# Signal peptidase I and a nanobody: lessons from the interface

The target is signal peptidase I from the cyanobacterium [Leptolyngbya] sp. PCC 7376.

Target sequence: MVQISGDSMYPTYRDGTRVLVNLDAYLQKTPESKDVVLALHPFKIGVYIIKRVSHVTDDGRYFVVGDNSFSSSDSRGFGPLRLEKILGRVIETRSHE

Starting nanobody: QVQLVESGGGLVQAGGSLRLSCAASGSTFSIYTLGWYRQAPGKERELVAAISSDGYTYYADSVKGRFTISRDNAKNTVYLQMNSLKPEDTAVYYCNFFDQSRLRGRLYDENYWGKGTPVTVSS

The predicted pose of the binder on its target:
């Protein structure tokens, strides 16, 4: 279980929302466009981020963006992520009840 | 196992420039995110600039446009070019090499710090 902090995935996930993460999602598969992922921040030690994969770059890295068009620190600023920075896929188990 | 040695600090007048260097020994550093942190007396250490293994850069807002980070993987060295220095840039500057990753289901966490190089910017 992971709790969302901040507004970068608004309105998909609000601040404080708890989501499930499949940590085995990418052991045998690679992330795809539109997956929501838990990842390690590429520059900030010990910081985890939740973002959506926008696309895979030509060199095989993952460009991630927040769903909030007004507020997100993501690949537009820190660049695309290597696979080893992507920890798992966010599973939407209860968000539409 | 990795040893980091900073150099290039010193005393400089406001508006001046310095170039910090940090060389690593004991490991191939191509996988690490390389960074410069600074700590002024009585303040917490803050991230100033970082450069990823792929060459993407991050800068604190307070230094954007004035500082440039770069890396030379062949020399295991990271540089911080500091231009237009201000008295508020006065601090001890530390280099950092880190890699946090997941490989085959296991998390790996490597984090190395230099001992710091003092920078003083006088008015």
């Amino acid at each position: 279980m992971v709790q969302i902090s901040g507004d970068s995935m608004y309105p998909t996930y609000r601040d404080g929302t708890r989501v499930l993460v499949n940590l085995d999602a990418y052991l045998q598969k690679t992330p795809e466009s539109k997956d929501v992922v838990l990842a390690l921040h590429p520059f900030k030690i010990g910081v985890y981020i939740i973002k959506r994969v926008s696309h895979v770059t030509d060199d095989g890295r993952y460009f991630v963006v927040g769903d909030n068009s007004f507020s997100s620190s993501d690949s537009r600023g820190f660049g695309p992520l290597r696979l080893e920075k992507i920890l798992g896929r966010v599973i939407e188990t209860r968000s539409h009840e | 196992q990795v040893q980091l040695v900073e150099s290039g600090g010193g005393l400089v007048q406001a508006g001046g420039s310095l170039r910090l260097s940090c060389a690593a020994s004991g490991s191939t550093f191509s996988i690490y995110t390389l960074g410069w942190y600074r700590q002024a007396p009585g303040k917490e250490r803050e991230l100033v600039a970082a450069i990823s293994s792929d060459g993407y850069t991050y800068y604190a807002d307070s230094v954007k446009g004035r500082f440039t980070i770069s890396r030379d993987n062949a020399k295991n060295t990271v540089y911080l070019q500091m231009n237009s220095l201000k008295p508020e840039d006065t601090a001890v500057y530390y280099c950092n090499f880190f890699d946090q990753s997941r490989l085959r289901g296991r998390l790996y966490d490597e984090n190395y710090w230099g001992k710091g190089t003092p920078v003083t910017v006088s008015s």

Residues are numbered sequentially along each chain shown, not by an antibody scheme. Every structure and every effect on binding described here was computed, not measured in an experiment.

## CDR3 and CDR1 at the first contacts

Trial 1 started from the nanobody above, the first running best, and combined two CDR3 substitutions, Phe98→Thr and Arg102→Pro. Phe98 packed on Phe43 and Ile45 of the target. Arg102 packed on the target's Leu23 and Leu87, its side chain hydrogen-bonded to their backbones, and its own backbone paired with that of Glu84. Our calculations indicated that the pair strongly disfavored complex formation with the target, so neither change was kept. The model gave no reliable placement for the variant, so there were no new contacts to read. A likely reason is that Thr offers less nonpolar surface than Phe, while Pro has neither the charge of Arg nor a backbone NH; the two effects cannot be separated.

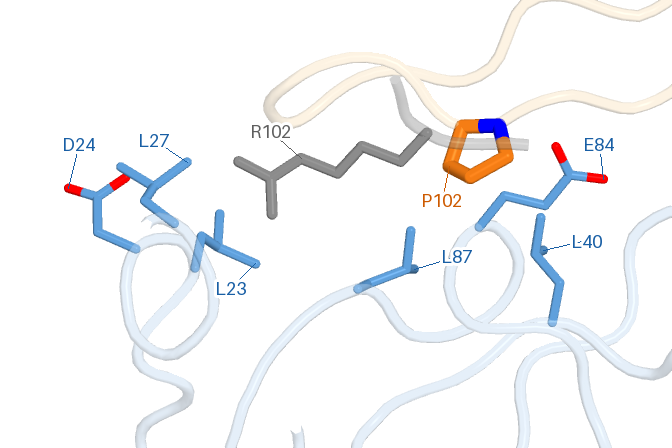
Close-up of Arg102→Pro, with the old side chain in gray, the new one in orange and target residues Leu23, Asp24, Leu27, Leu40, Glu84 and Leu87 in blue. These views use one predicted model apiece and draw its polar contacts as dashes; the text goes by what most predictions agree on, which may be fewer bonds.

Trial 2 paired Ile31→Arg in CDR1 with Gln100→Thr in CDR3. Ile31 had no steady contact with the target. Gln100 packed on target Leu40 and Ile45, and hydrogen-bonded through its side chain to the backbone of Gly46 and through its own backbone to Lys85. When introduced into this binder, the two substitutions together were predicted to improve binding to the target, and both were carried forward. Arg31 now formed a salt bridge with the target's Glu84 and packed on Arg82, a neighbor of like charge, to which its backbone also hydrogen-bonded. Thr100 kept the backbone bond to Lys85 and the packing on Leu40, but lost the other contacts. The new salt bridge probably helped, though the pairing leaves the credit unassigned.

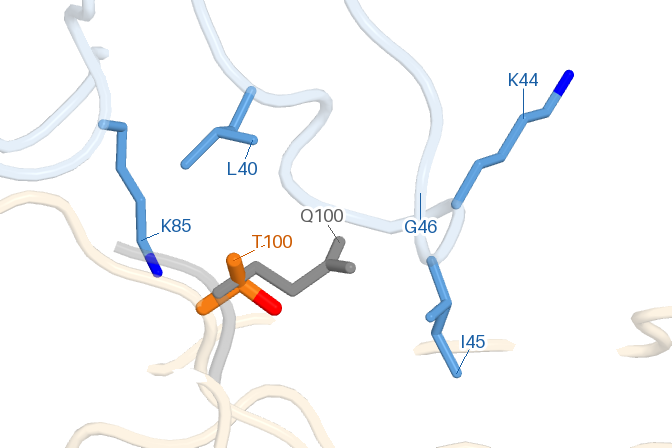
Close-up of Gln100→Thr near target residues Leu40, Lys44, Ile45, Gly46 and Lys85.

Trial 3 tested Arg31→Phe in CDR1 together with Ser52→Asn in CDR2. Arg31 held the contacts with Arg82 and Glu84 just described, and Ser52 packed on the target's Phe43. In terms of predicted binding, the pair was a large step backward from the running best, which stayed as it was. Phe31 made no steady contact, whereas Asn52 still packed on Phe43. Elsewhere, a salt bridge from the binder's Asp99 to target Arg82 and the packing of the binder's Trp113 on Ile45 disappeared. Phe cannot replace the charge of Arg, which may explain part of the loss, but Asn52 was not tested alone.

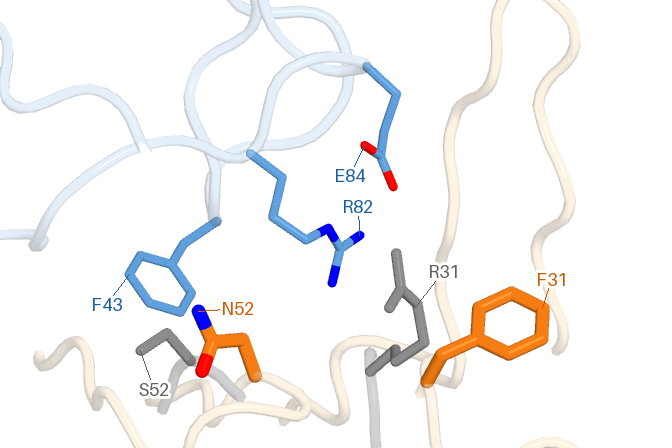
Close-up of Arg31→Phe and Ser52→Asn near target residues Phe43, Arg82 and Glu84.

## The surface from Phe43 to Phe78

Trial 4 changed two CDR2 residues, Asp54→Gly and Tyr56→Gly. Asp54 made a salt bridge with the target's Arg61, and Tyr56 packed on Phe78, Gly79 and Pro80. Carrying both glycines, the binder was predicted to form an interaction with the target far weaker than that of the running best, and the changes were dropped. The variant had no dependable modelled pose. Gly has no side chain with which to supply either the charge or the aromatic ring, a plausible reason for the loss, although the trial does not show which absence mattered more.

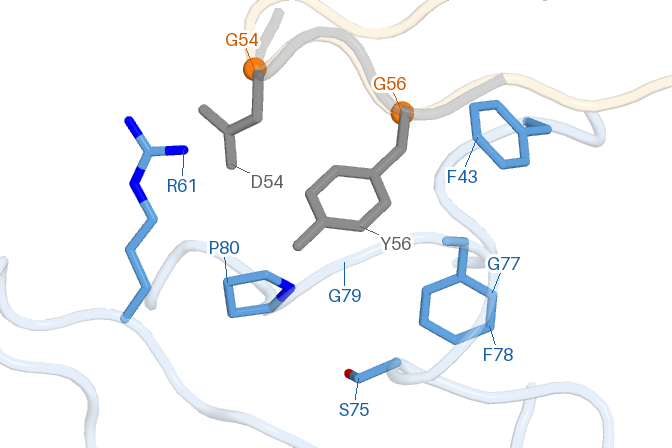
Close-up of Tyr56→Gly and Asp54→Gly, the variant laid onto the earlier design's pose, near target residues Phe43, Arg61, Ser75, Gly77, Phe78, Gly79 and Pro80.

Trial 5 returned to CDR3 with Phe98→Lys and Asn111→Thr. Phe98 still packed on the target's Phe43 and Ile45, while Asn111 only grazed Ile45. Think of this pair as a severe predicted downgrade to binding; the running best did not change. Again the model settled on no trustworthy arrangement. Putting a charged Lys where an aromatic ring had met two nonpolar residues probably contributed, but Thr111 came along with it and its share is unknown.

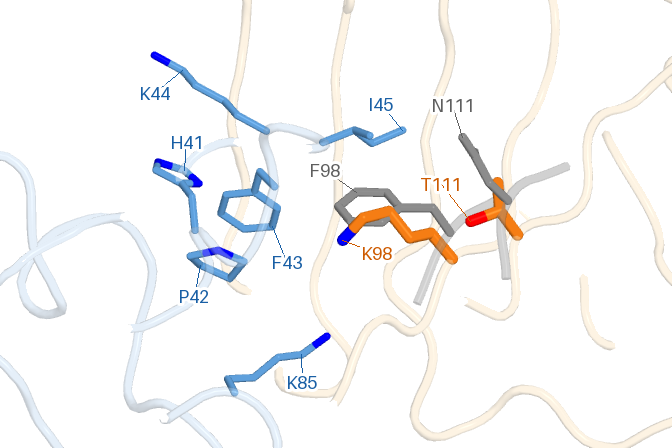
Close-up of Phe98→Lys and Asn111→Thr near target residues His41, Pro42, Phe43, Lys44, Ile45 and Lys85.

Trial 6 made a single substitution in CDR1, Thr33→Ser. The side chain of Thr33 hydrogen-bonded to the backbone of the target's Pro42 and packed on Phe43. Our calculations indicated that Thr33→Ser strongly disfavored complex formation with the target, and Thr33 was retained. No confident placement emerged for Ser33. Ser keeps the hydroxyl but lacks the methyl group of Thr, so reduced nonpolar contact with Phe43 is a reasonable inference, though the contacts alone do not explain so large an effect.

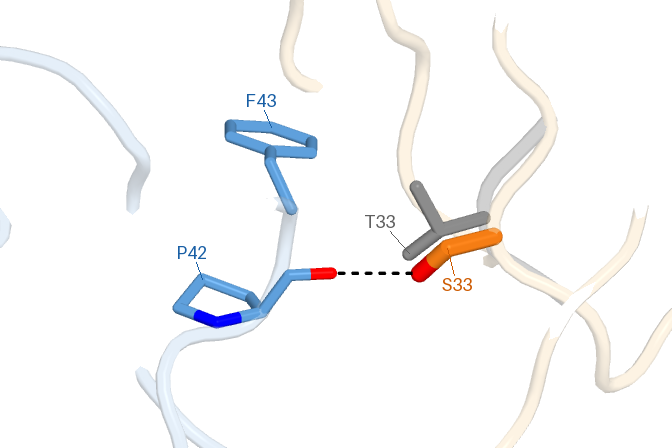
Close-up of Thr33→Ser near target residues Pro42 and Phe43.

## The outlying positions of CDR3

Trial 7 combined Asn96→Gln with Leu107→Phe. Asn96 made only a marginal contact with the target's Ile45, and Leu107 had no steady contact at all. When introduced into this binder, the two substitutions were predicted to impair binding to the target, and they were not carried forward. Gln96 remained marginal, while Phe107 packed on target Leu40. The binder's Asn111 gained packing on Ile45 as Trp113 lost it. The added aromatic contact did not bring a predicted gain, and the contacts do not clearly explain why.

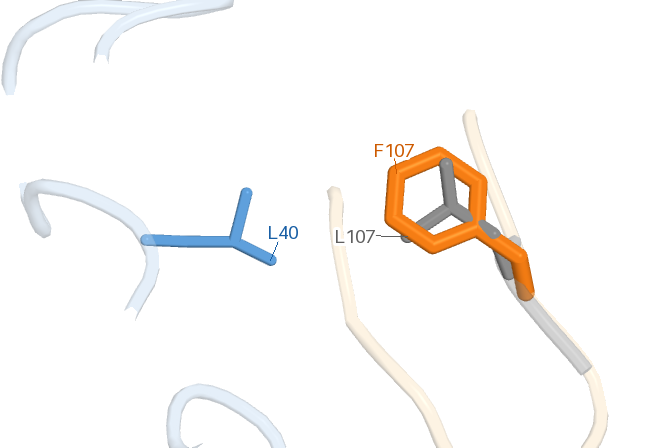
Close-up of Leu107→Phe near target residue Leu40.

Trial 8 joined Ser101→Thr to Asn111→Ile. Ser101 lay at the fringe of the target's Leu40, Arg82, Glu84 and Lys85, and Asn111 lightly touched Ile45. In terms of predicted binding, the pair was a step backward from the running best, which therefore stood. Thr101 packed on Glu84 and Ile111 packed on Ile45, but the binder's Trp113 no longer did. Exchanging one contact on Ile45 for another may have cost more than it gave; the effects of the two substitutions remain entangled.

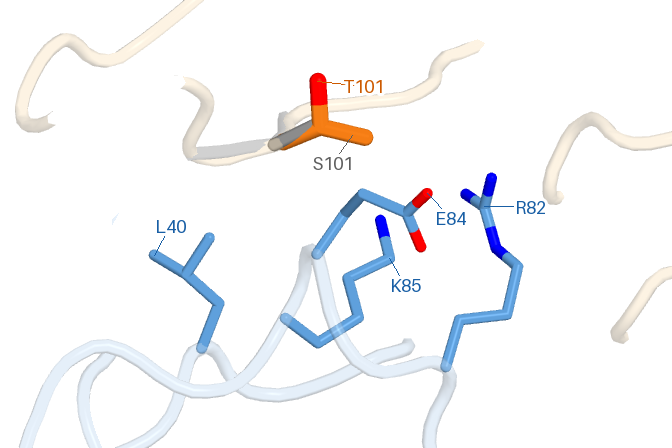
Close-up of Ser101→Thr near target residues Leu40, Arg82, Glu84 and Lys85.

## CDR2 and its surroundings

Trial 9 placed Tyr56→Asn in CDR2 alongside Leu107→Phe in CDR3. Tyr56 packed on the target's Phe78, Gly79 and Pro80; Leu107 had no steady partner. Carrying these substitutions, the binder was predicted to form a far weaker interaction with the target than the running best did, and neither was kept. The variant's pose could not be modelled with confidence. Asn is polar and lacks an aromatic ring, which suits a nonpolar surface poorly, but Phe107 may also have contributed.

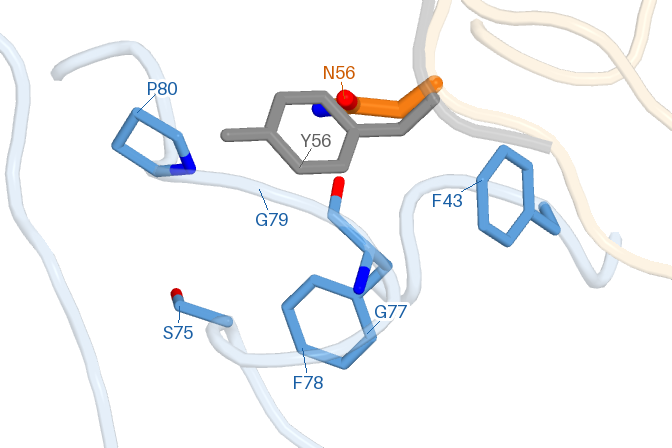
Close-up of Tyr56→Asn, the variant laid onto the earlier design's pose, near target residues Phe43, Ser75, Gly77, Phe78, Gly79 and Pro80.

Trial 10 examined position 56 by itself, with Tyr56→Val. The residue being replaced was the same Tyr, packed against Phe78, Gly79 and Pro80 of the target. Think of Tyr56→Val as a severe predicted downgrade to binding, one that left the running best in place. No reliable pose was found. Val is nonpolar but smaller than Tyr and not aromatic, so nonpolar character alone was apparently not enough here.

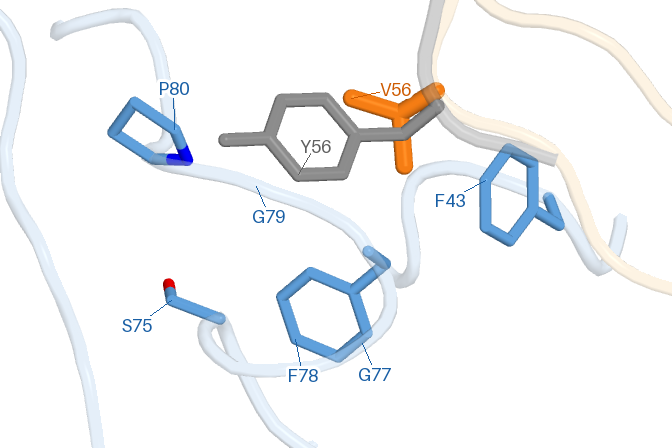
Close-up of Tyr56→Val, the variant laid onto the earlier design's pose, near target residues Phe43, Ser75, Gly77, Phe78, Gly79 and Pro80.

Trial 11 brought together Asp54→Glu in CDR2 and Ser101→Tyr in CDR3. Asp54 formed a salt bridge with the target's Arg61, and Ser101 was in marginal contact with Leu40, Arg82, Glu84 and Lys85. Our calculations indicated that the pair favored complex formation with the target, and both substitutions joined the running best. Glu54 kept the salt bridge and also packed on Arg61, while Tyr101 packed on Glu84. Longer and larger side chains probably allowed this extra contact, though the gain cannot be divided between them.

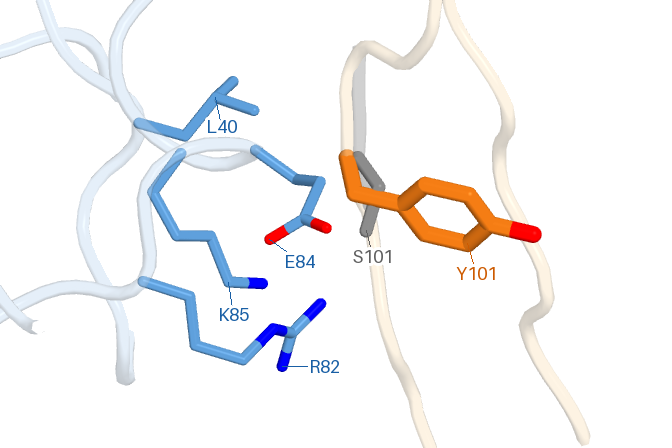
Close-up of Ser101→Tyr near target residues Leu40, Arg82, Glu84 and Lys85.

Trial 12 changed neighboring CDR2 residues, Tyr56→Phe and Thr57→Val. Tyr56 held its place against the target's Phe78, Gly79 and Pro80, and Thr57 was only in slight contact with Phe43 and Gly77. When introduced into this binder, the pair was predicted to have about no effect on binding to the target, and the running best was left unchanged. Phe56 packed on the same three residues, and Val57 stayed peripheral. The aromatic ring seems to matter more at position 56 than the Tyr hydroxyl, unless two small opposing effects canceled.

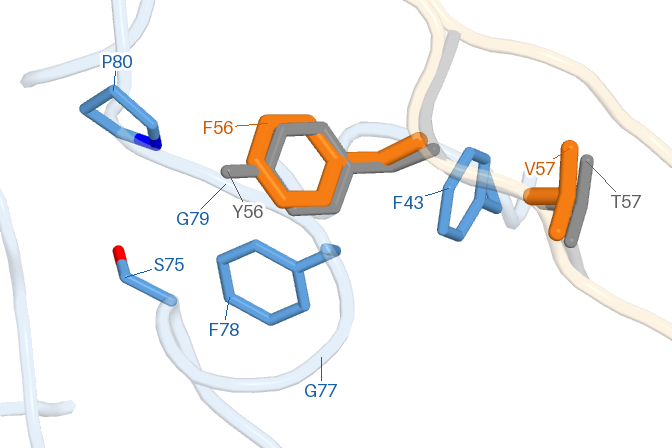
Close-up of Tyr56→Phe and Thr57→Val near target residues Phe43, Ser75, Gly77, Phe78, Gly79 and Pro80.

Trial 13 was a lone CDR2 substitution, Ala50→Lys. Ala50 packed on the target's Phe43. In terms of predicted binding, Ala50→Lys was a large step backward from the running best, and Ala50 remained. The model offered no confident pose for Lys50. A long, charged side chain probably fits poorly where a small, nonpolar one had met an aromatic ring.

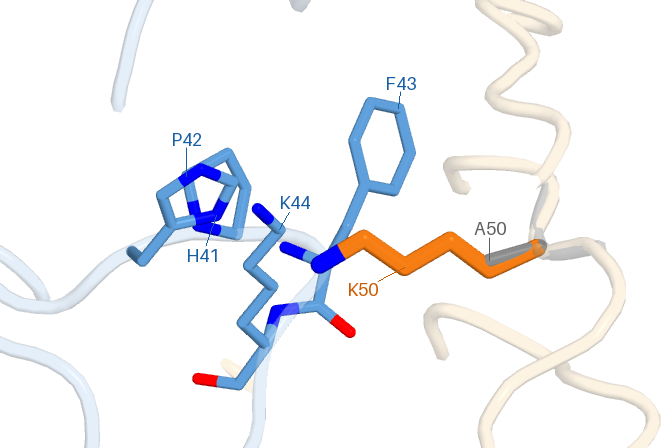
Close-up of Ala50→Lys, the variant laid onto the earlier design's pose, near target residues His41, Pro42, Phe43 and Lys44.

## CDR2 and CDR3 at the charged rim

Trial 14 introduced Ser53→Asp in CDR2. Ser53 had no steady contact with the target. Carrying Ser53→Asp, the binder was predicted to form an interaction with the target stronger than that of the running best, and Asp53 was carried forward. It formed a salt bridge with the target's Arg61, already engaged by the binder's Glu54. Two like-charge approaches also appeared, Arg31 to target Arg61 and Glu54 to target Asp59. The added opposite charge beside Arg61 probably outweighed them.

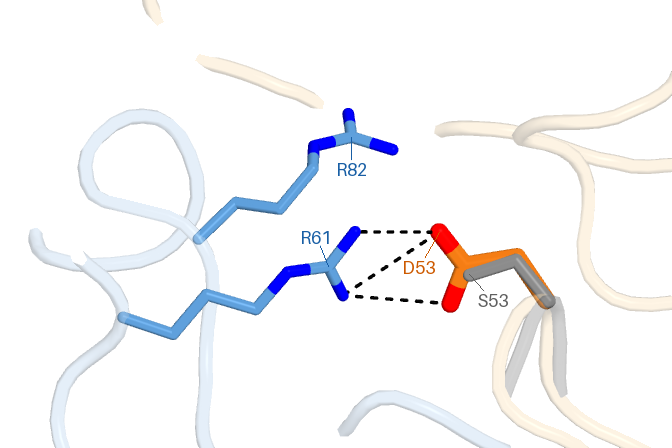
Close-up of Ser53→Asp near target residues Arg61 and Arg82.

Trial 15 tested Leu103→Arg in CDR3. Leu103 touched the target's Glu84 only lightly. Think of Leu103→Arg as a neutral edit for predicted binding; it was not adopted. Arg103 did form a salt bridge with Glu84, and the like-charge approach of the binder's Arg31 to target Arg61 was gone. Both changes look favorable, so the contacts do not explain the lack of a gain. Glu84 already had other binder partners, which may have limited the benefit.

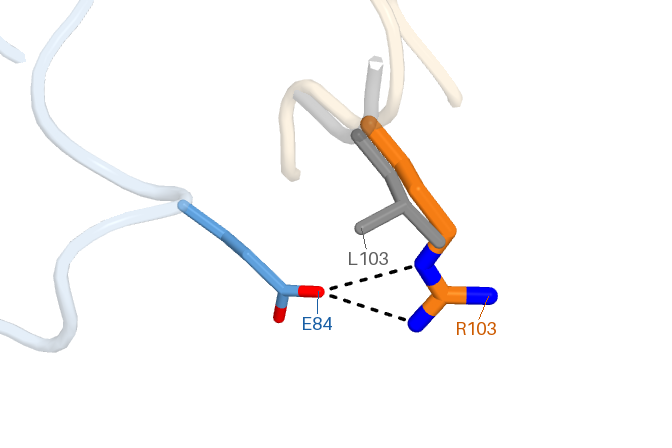
Close-up of Leu103→Arg near target residue Glu84.

Trial 16 combined Phe98→Tyr and Asp99→Ser in CDR3. Phe98 packed on the target's Phe43 and Ile45, and Asp99 made salt bridges with Arg82 and Lys85. Our calculations indicated that the pair strongly disfavored complex formation with the target, and the running best stood. Tyr98 packed on Ile45 but no longer on Phe43, and Ser99 had only slight contact with Lys85. The binder's Asp53 gained a salt bridge with Arg82, while Arg31 lost its backbone hydrogen bond there. Ser cannot supply the negative charge of Asp, a likely part of the loss, but the effect of Tyr98 was not isolated.

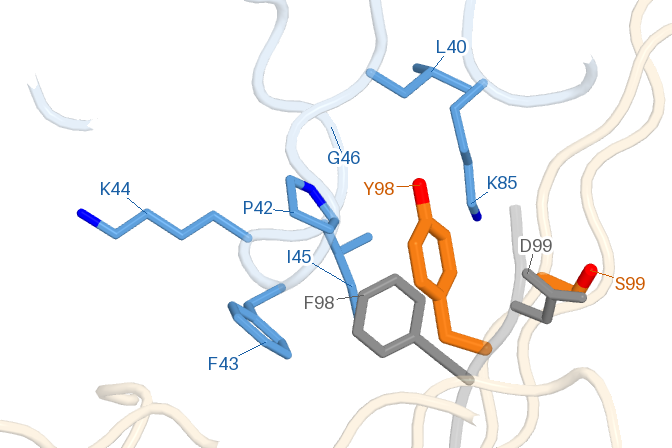
Close-up of Phe98→Tyr and Asp99→Ser near target residues Leu40, Pro42, Phe43, Lys44, Ile45, Gly46 and Lys85.

## The overall best design

The overall best was the design from trial 14, carrying Ile31→Arg, Ser53→Asp, Glu54 in place of Asp54, Gln100→Thr and Ser101→Tyr. It was predicted to bind far better than the starting nanobody, with moderate confidence in its modelled interface.

Final nanobody: QVQLVESGGGLVQAGGSLRLSCAASGSTFSRYTLGWYRQAPGKERELVAAISDEGYTYYADSVKGRFTISRDNAKNTVYLQMNSLKPEDTAVYYCNFFDTYRLRGRLYDENYWGKGTPVTVSS

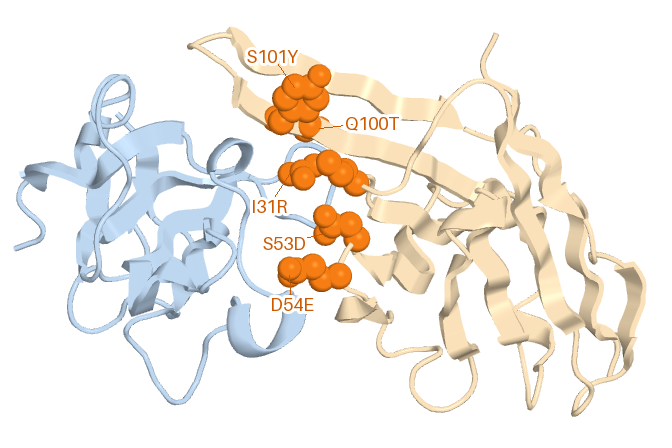
The whole final complex, with the target in pale blue, the binder in pale orange and the side chains that differ from the start as orange spheres.

## What this target wants from a binder

The predictions favor a nonpolar core ringed by matched charges. Around the target's Phe43, they favor Thr33 and a small Ala50; Ser33 and Lys50, each tested alone, were both much worse. Phe98 also belongs to this core: Thr, Lys and Tyr all accompanied large losses, although always with a second substitution. Against Phe78, Gly79 and Pro80, position 56 calls for an aromatic side chain. Phe appeared to serve as well as Tyr, Val failed alone, and Gly and Asn failed in combinations.

At the rim, acidic side chains at positions 53 and 54 suit the target's Arg61, with the clearest support for Asp53. Asp99 suits Arg82 and Lys85, while Arg31 can reach Glu84; the evidence for both comes from paired substitutions. Arg102 is best kept for its many contacts, though only Pro was tried there, also in a pair. Tyr101 and Thr100 belong to the best design without having been tested singly.

The predictions advise against charge in the Phe43 pocket, loss of the ring at position 56 and loss of acidic groups facing the target's basic residues. They also caution that a new contact is no guarantee of a gain, as Phe107 and Arg103 showed.